# Fitting a minibinder to a ubiquitin-like domain

The starting design is a 94-residue minibinder that lays a short strand, a loop and its first helix against the ubiquitin-like domain of DNA-dependent metalloprotease WSS1 homolog 2, from Schizosaccharomyces pombe. All structures and outcomes here are computed rather than measured, and real binding may differ.

Target sequence: MELKFSCRGNVIALSFNENDTVLDAKEKLGQEIDVSPSLIKLLYKGNLSDDSHLQDVVKNESKIMCLIRQDKDIV

Starting design: SLANVKWEFPPMSDKEKHLAIIAVIVDRLKENRVSKKIIKKVKNVMKREAKKEKNAKKAARKIKKKVRKILVGKGLKDIFIQVVNIINQVTGEQ

Here is the predicted structure of the unmutated complex.
Amino acid sequence: MELKFSCRGNVIALSFNENDTVLDAKEKLGQEIDVSPSLIKLLYKGNLSDDSHLQDVVKNESKIMCLIRQDKDIV
Amino acid sequence: SLANVKWEFPPMSDKEKHLAIIAVIVDRLKENRVSKKIIKKVKNVMKREAKKEKNAKKAARKIKKKVRKILVGKGLKDIFIQVVNIINQVTGEQ
């Protein structure tokens, strides 16, 4: 399945397997944009929970809105 | 720790702004350990106003008024201020 992430004014297309979770998507997207998965919130008709399977909550070619939470401190 | 949390939002339609407002505010209330009953009440208000008014800016004004009554009435004024800041960031209102 391929998903399109609307992120920082760009659209990032990433591919996933049938058993992948929302957390797996945050991890893959986070590597692409150099952001910790813990700072990513994914929205598709509502918030997507980390433990949800992608095939249950999104469709192939879904546009997913990506909100990035900024860490207040630089470590 | 929670006082300094900010969000980067992509460009959003009015529908997407409604989704973002609901998701981020619910998350913020949970992080502040607001009761599930109050969170549900706030969430229902936001969902109802989003259905009534498609323009996110106009809906946000009503959401602020109604959510103020809920949160300030329960002694949660500091949390309400955070809610207003989130809504203003999403809609571009001052």

Binder K6 and E8 form backbone hydrogen bonds with target Q70 and I68, while binder W7 rests against target K41, L67, I68 and R69. The loop and helix cover hydrophobic target residues L43, M65 and L67. Binder E8, D27 and E31 form salt bridges with target R8, K41 and R69, respectively.

Each variant alters the running best, initially this design. Residues belong to the binder unless marked as the target's.

## The strand and its neighbors

Does swapping V to E at position 5 and A to D at position 23 make a worse binder? Yes, it is predicted to bind worse. E5 keeps valine's contact with target R69, but position 23 leaves target L43 for N47. A charge may be unwelcome beside that leucine, though neither swap is tested alone.

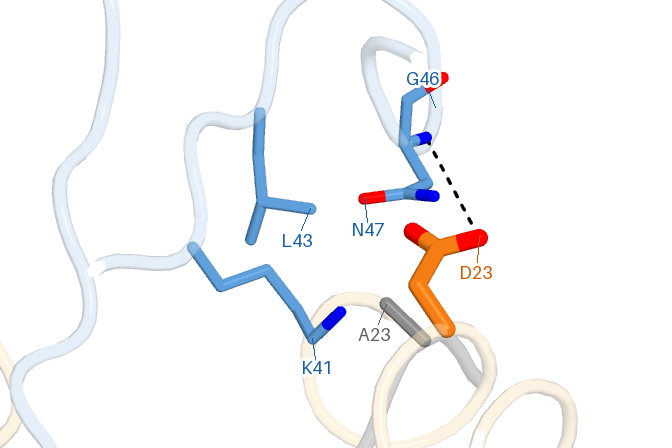
A to D at position 23, old side chain gray and new orange, with target K41, L43, G46 and N47 in blue. The close-ups each come from a single predicted structure, whose polar contacts are dashed; the text goes by what most predictions agree on, which may be fewer bonds.

Does binding rise after W to Y at position 7 and L to K at position 19? No, predicted binding falls. The binder sits differently, Y7 holds none of tryptophan's contacts, and K19 loses leucine's contact with target K45. A smaller ring and repulsion between lysines could both contribute.

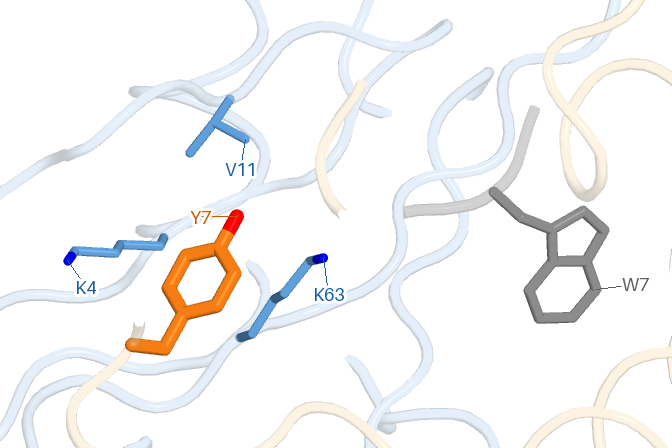
W to Y at position 7, with the old binder overlaid on the new pose near target K4, V11 and K63.

Would P to W at position 10 and E to Y at position 16 disrupt binding? No, modelled binding looks undisturbed. In a different pose, both positions leave target M65: W10 finds no stable partner, and Y16 meets target K45. The contacts do not explain the tie, and the starting design stays.

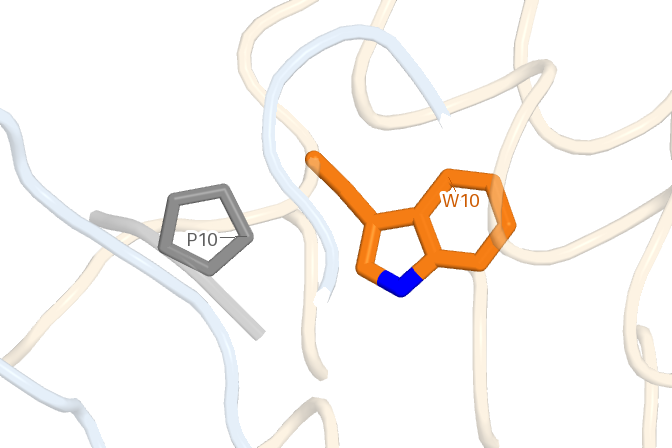
P to W at position 10, with the old binder overlaid on the new pose and no target residue nearby.

Is the binder worse after W to L at position 7 and E to Y at position 8? Yes, it is predicted to bind far worse, and it cannot be placed reliably. Leucine offers less surface than tryptophan, and tyrosine cannot form a salt bridge with target R8, so either swap might unseat the strand.

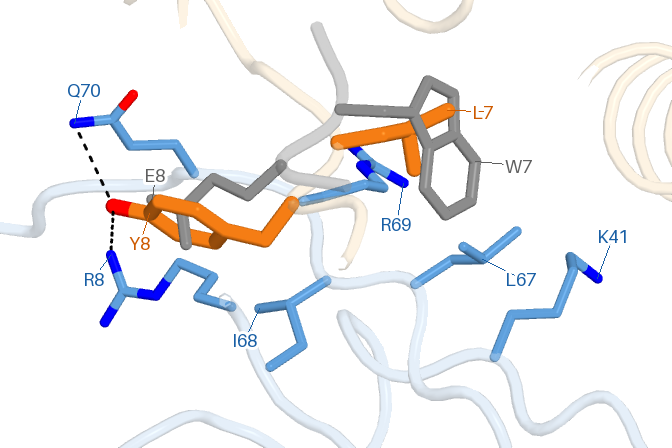
W to L at position 7 and E to Y at position 8, with target R8, K41 and L67 through Q70.

Does binding rise with S to Q at position 1, W to D at position 7 and A to L at position 23? No, computed binding falls steeply, leaving the pose uncertain. Aspartate seems a poor substitute for a ring lying on target L67. The other swaps might also disturb S1's backbone bond to target K72 or A23's fit against target L43.

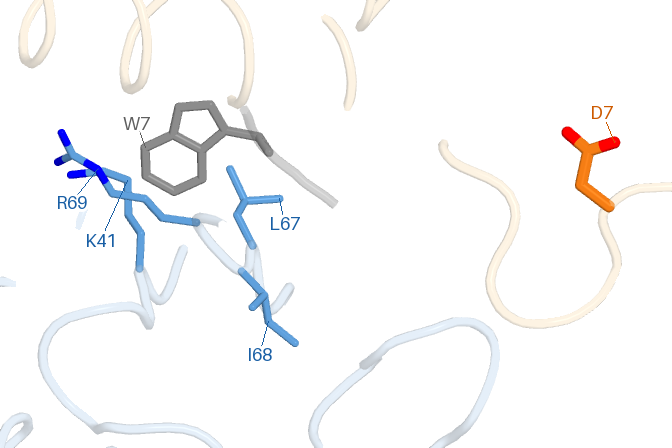
W to D at position 7, overlaid on the earlier pose beside target K41, L67, I68 and R69.

Would L to F at position 2 and E to R at position 31 disrupt binding? No, it is expected to stay about level, and neither swap is kept. L2 only grazes target R69, and F2 has no lasting contact. R31 trades the salt bridge to that arginine for packing beside a like charge, suggesting the bridge is replaceable.

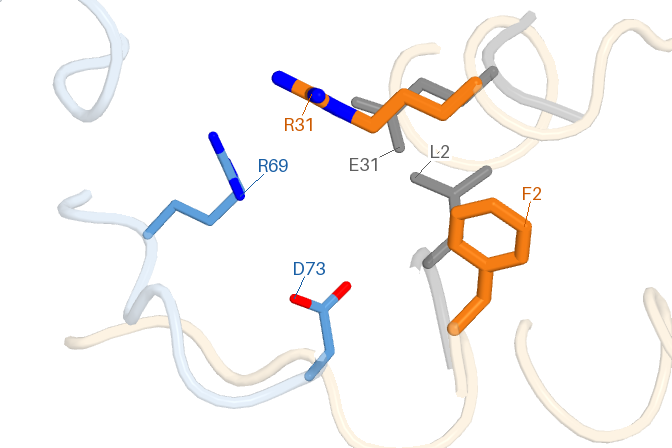
L to F at position 2 and E to R at position 31, with target R69 and D73.

Do L to M at position 2, W to Q at position 7 and L to F at position 19 make a worse binder? Yes, predicted binding is far worse, with no dependable pose. Losing tryptophan's broad packing is again a plausible cause, although phenylalanine might also crowd the space by target K45.

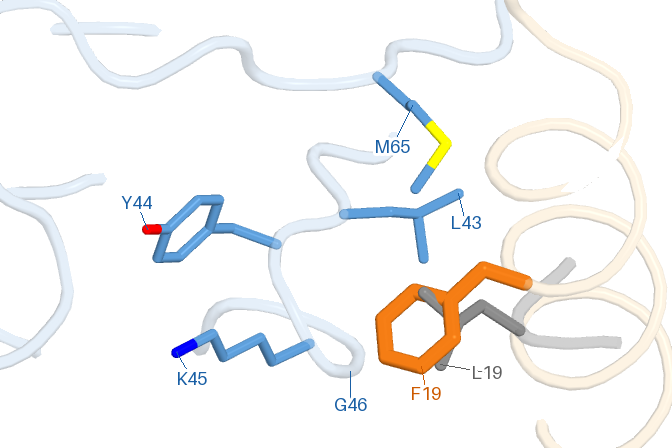
L to F at position 19, with target L43, Y44, K45, G46 and M65.

## The salt bridges and the hydrophobic patch

Does binding rise after E to D at position 8 and D to N at position 27? No, it falls in the prediction. D8 keeps the salt bridge to target R8 and the hydrogen bonds, but no longer packs against target I68. Neutral N27 touches target K41 without a salt bridge. Either loss could matter.

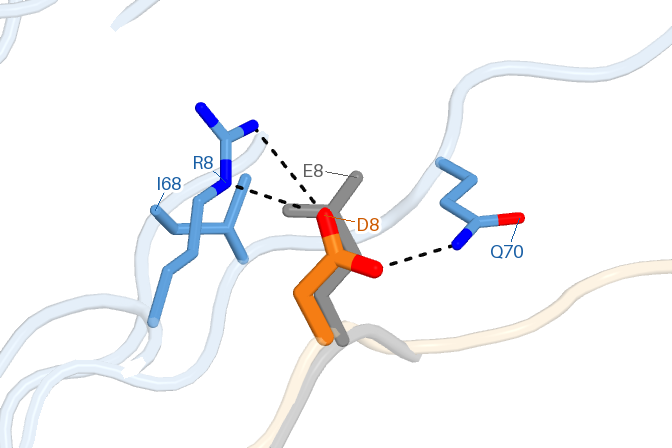
E to D at position 8, with target R8, I68 and Q70.

Would A to T at position 20 and A to S at position 23 disrupt binding? No, computed binding holds about steady, and the running best is unchanged. T20 still just brushes target L43, M65 and L67, while S23 keeps alanine's contact with target L43. Small polar groups appear tolerable here.

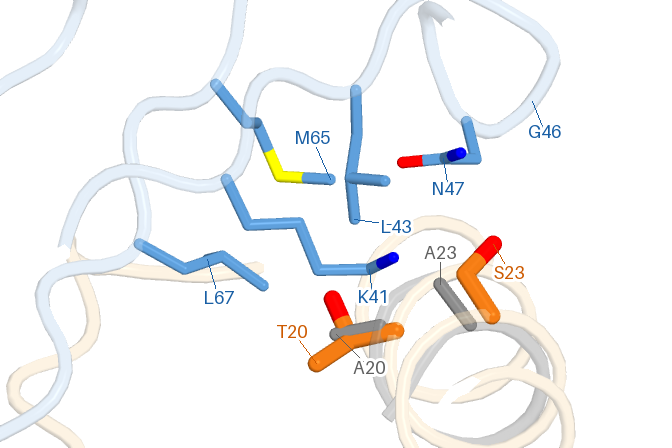
A to T at position 20 and A to S at position 23, with target residues including L43, M65 and L67.

Is the binder worse after L to E at position 2, E to A at position 8 and F to A at position 9? Yes, it is expected to bind far worse, and its placement becomes unclear. The alanines remove the charge facing target R8 and the ring covering target L67, probably weakening the strand's hold.

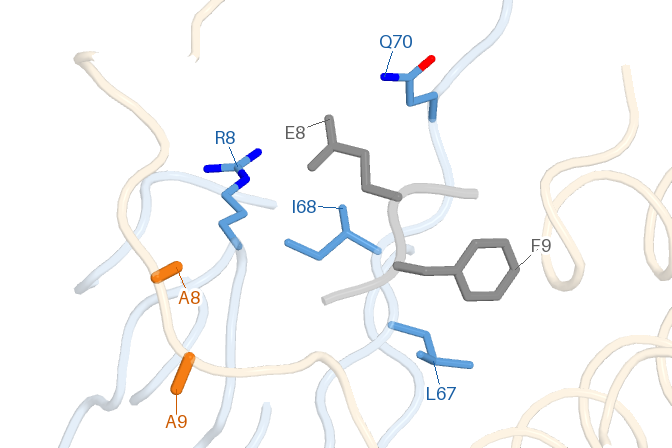
E to A at position 8 and F to A at position 9, overlaid on the earlier pose by target R8, L67, I68 and Q70.

Does binding rise with F to L at position 9 and E to I at position 16? No, modelled binding falls. The two positions still touch target L67 and M65, respectively, but P11 loses target G9, M12 loses target M65, and A23 loses target L43. New helix contacts with target K41 and N47 apparently fail to compensate.

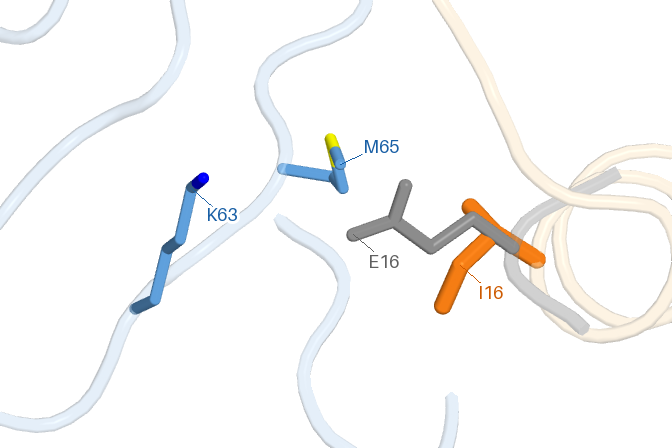
E to I at position 16, with target K63 and M65.

Would N to W at position 4 and P to Y at position 10 disrupt binding? Yes, predicted binding weakens. Position 4, previously free, only skims target I74. Y10 meets target R8 instead of M65 and L67, and P11 leaves target G9. Proline may help shape this loop, although an earlier variant lost it without penalty.

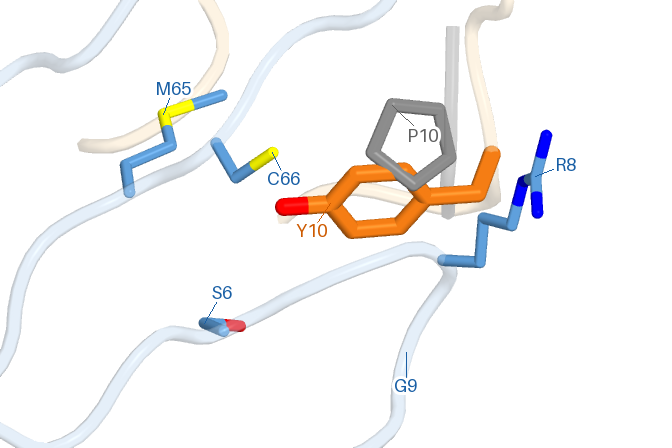
P to Y at position 10, with the old binder overlaid on the new pose near target S6, R8, G9, M65 and C66.

Is the binder worse after K to R at position 6 and L to I at position 19? No, it is predicted to bind better, and it becomes the running best. R6 keeps the backbone bond to target Q70. I19 retains target K45 and adds target L43 and M65. Isoleucine's branching may suit this hydrophobic patch, though R6 could share the credit.

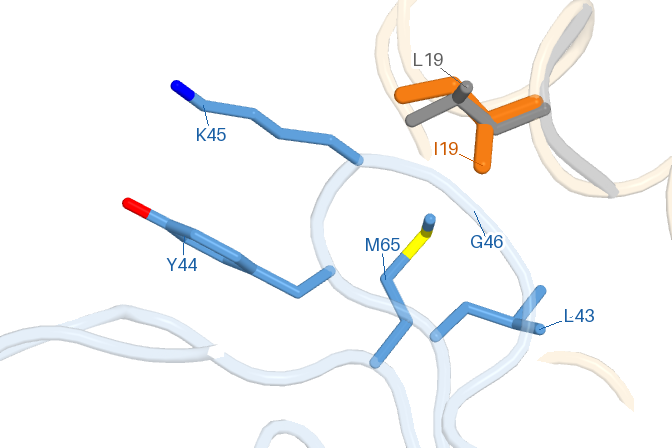
L to I at position 19, with target L43, Y44, K45, G46 and M65.

Does binding rise after E to R at position 8, F to I at position 9 and E to L at position 31? No, computed binding falls sharply. Binder R8 keeps its backbone bond but now faces target R8, replacing attraction with likely repulsion. I9 scarcely reaches target L67, and L31 gives up the salt bridge to target R69.

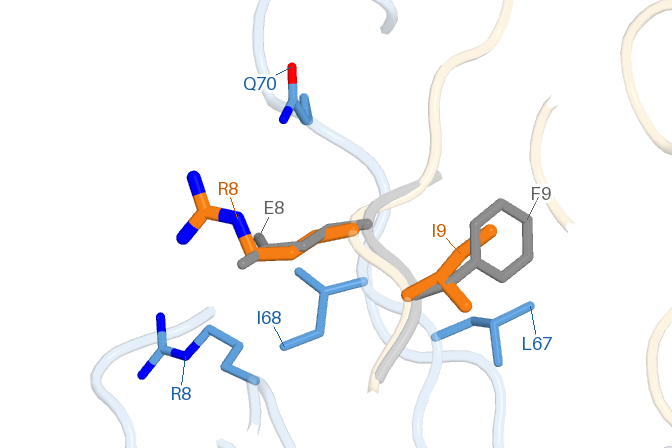
E to R at position 8 and F to I at position 9, with target R8, L67, I68 and Q70.

Would P to W at position 10 and E to I at position 31 disrupt binding? Yes, severe disruption is predicted. Position 10 moves from target S6, its partner in the running best, to target R8 and L67. The pose shifts, F9 and P11 lose their contacts, and I31 lets go of target R69. Since W10 was tolerated earlier, its effect may depend on the other swaps present.

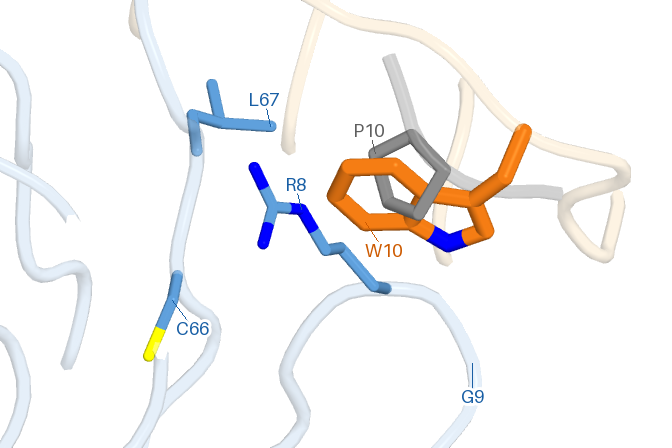
P to W at position 10, with the old binder overlaid on the new pose near target R8, G9, C66 and L67.

## The helix face and its surroundings

Do R to Y at position 6 and D to G at position 27 make a worse binder? No, it is expected to bind about the same, and neither swap is adopted. Y6 keeps the bond to target Q70, which uses only backbone atoms. G27 loses both packing and the salt bridge with target K41, so that pairing seems dispensable here.

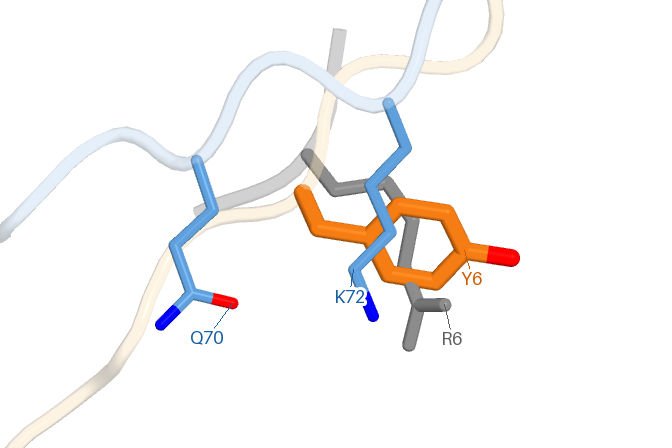
R to Y at position 6, with target Q70 and K72.

Does binding rise after E to Q at position 16 and V to I at position 24? Yes, predicted binding rises, and both swaps join the running best. Q16 stays on target M65 but drops a salt bridge that E16 had formed with target K63. The larger I24 presses against target K41 and L67, which valine hardly reaches, while I19 gains target G46 and A23 gains target N47. Closer helix packing may explain the pair's benefit.

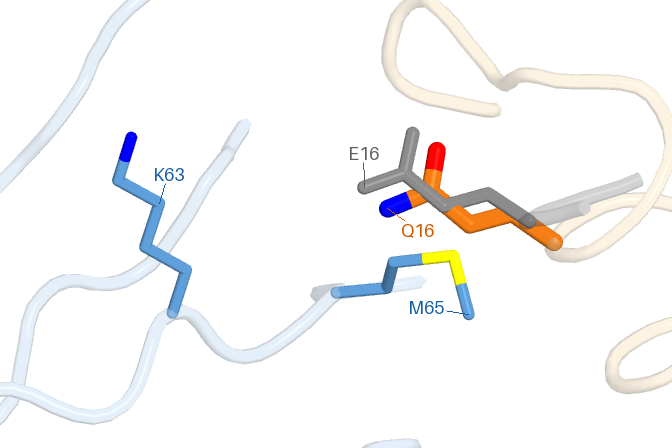
E to Q at position 16, with target K63 and M65.

Would I to T at position 25, F to D at position 80 and I to L at position 86 disrupt binding? No, they enhance modelled binding and are kept. Position 25 lies in the first helix and the others in the fourth, and none holds a target contact before or after. D27 gains packing against target K41, while I24 loses its new contacts and A23 leaves target N47. These changes do not explain the gain, which may be indirect.

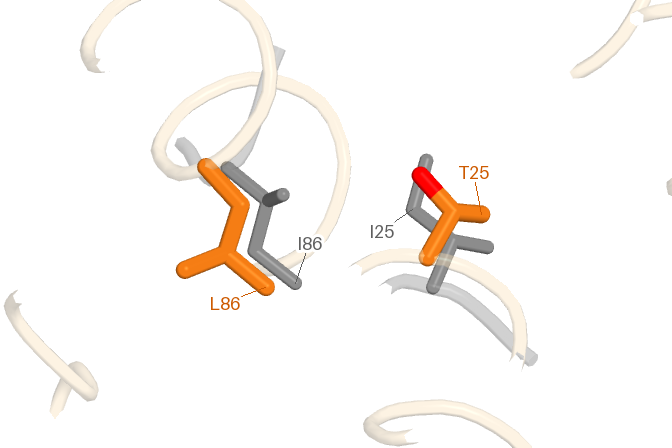
I to T at position 25 and I to L at position 86, with no target residue nearby.

## The whole interface

That last variant is the overall best, predicted to bind far better than the start, with a confidently modelled interface. It carries R6, Q16, I19, I24, T25, D80 and L86.

Final design: SLANVRWEFPPMSDKQKHIAIIAITVDRLKENRVSKKIIKKVKNVMKREAKKEKNAKKAARKIKKKVRKILVGKGLKDIDIQVVNLINQVTGEQ

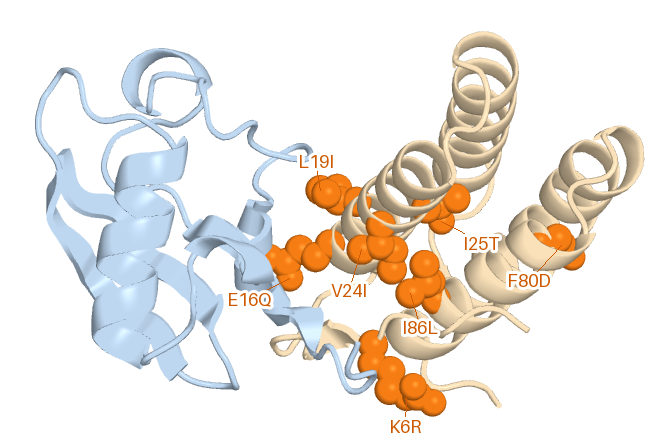
The final complex, with the target pale blue, the binder pale orange and side chains that differ from the start as orange spheres.

The predictions favor a strand paired with target I68 and Q70, with tryptophan at position 7 for broad packing, glutamate at 8 facing target R8, and phenylalanine at 9 over target L67. Every variant altering these residues fares worse, though always with several swaps at once. Position 6 bonds through its backbone and appears more permissive. Proline is the safest choice at 10, where bulky rings never accompany a gain.

Along the helix, the predictions favor isoleucine at 19 against target L43 and M65, glutamine at 16 together with isoleucine at 24, and a small, uncharged residue at 23. Acids at 27 and 31 complement target K41 and R69, but each can be lost in some combinations. The predictions argue most against shrinking the aromatics at 7 and 9, removing or reversing the charge at 8, and placing charges at 19 or 23 beside the hydrophobic patch.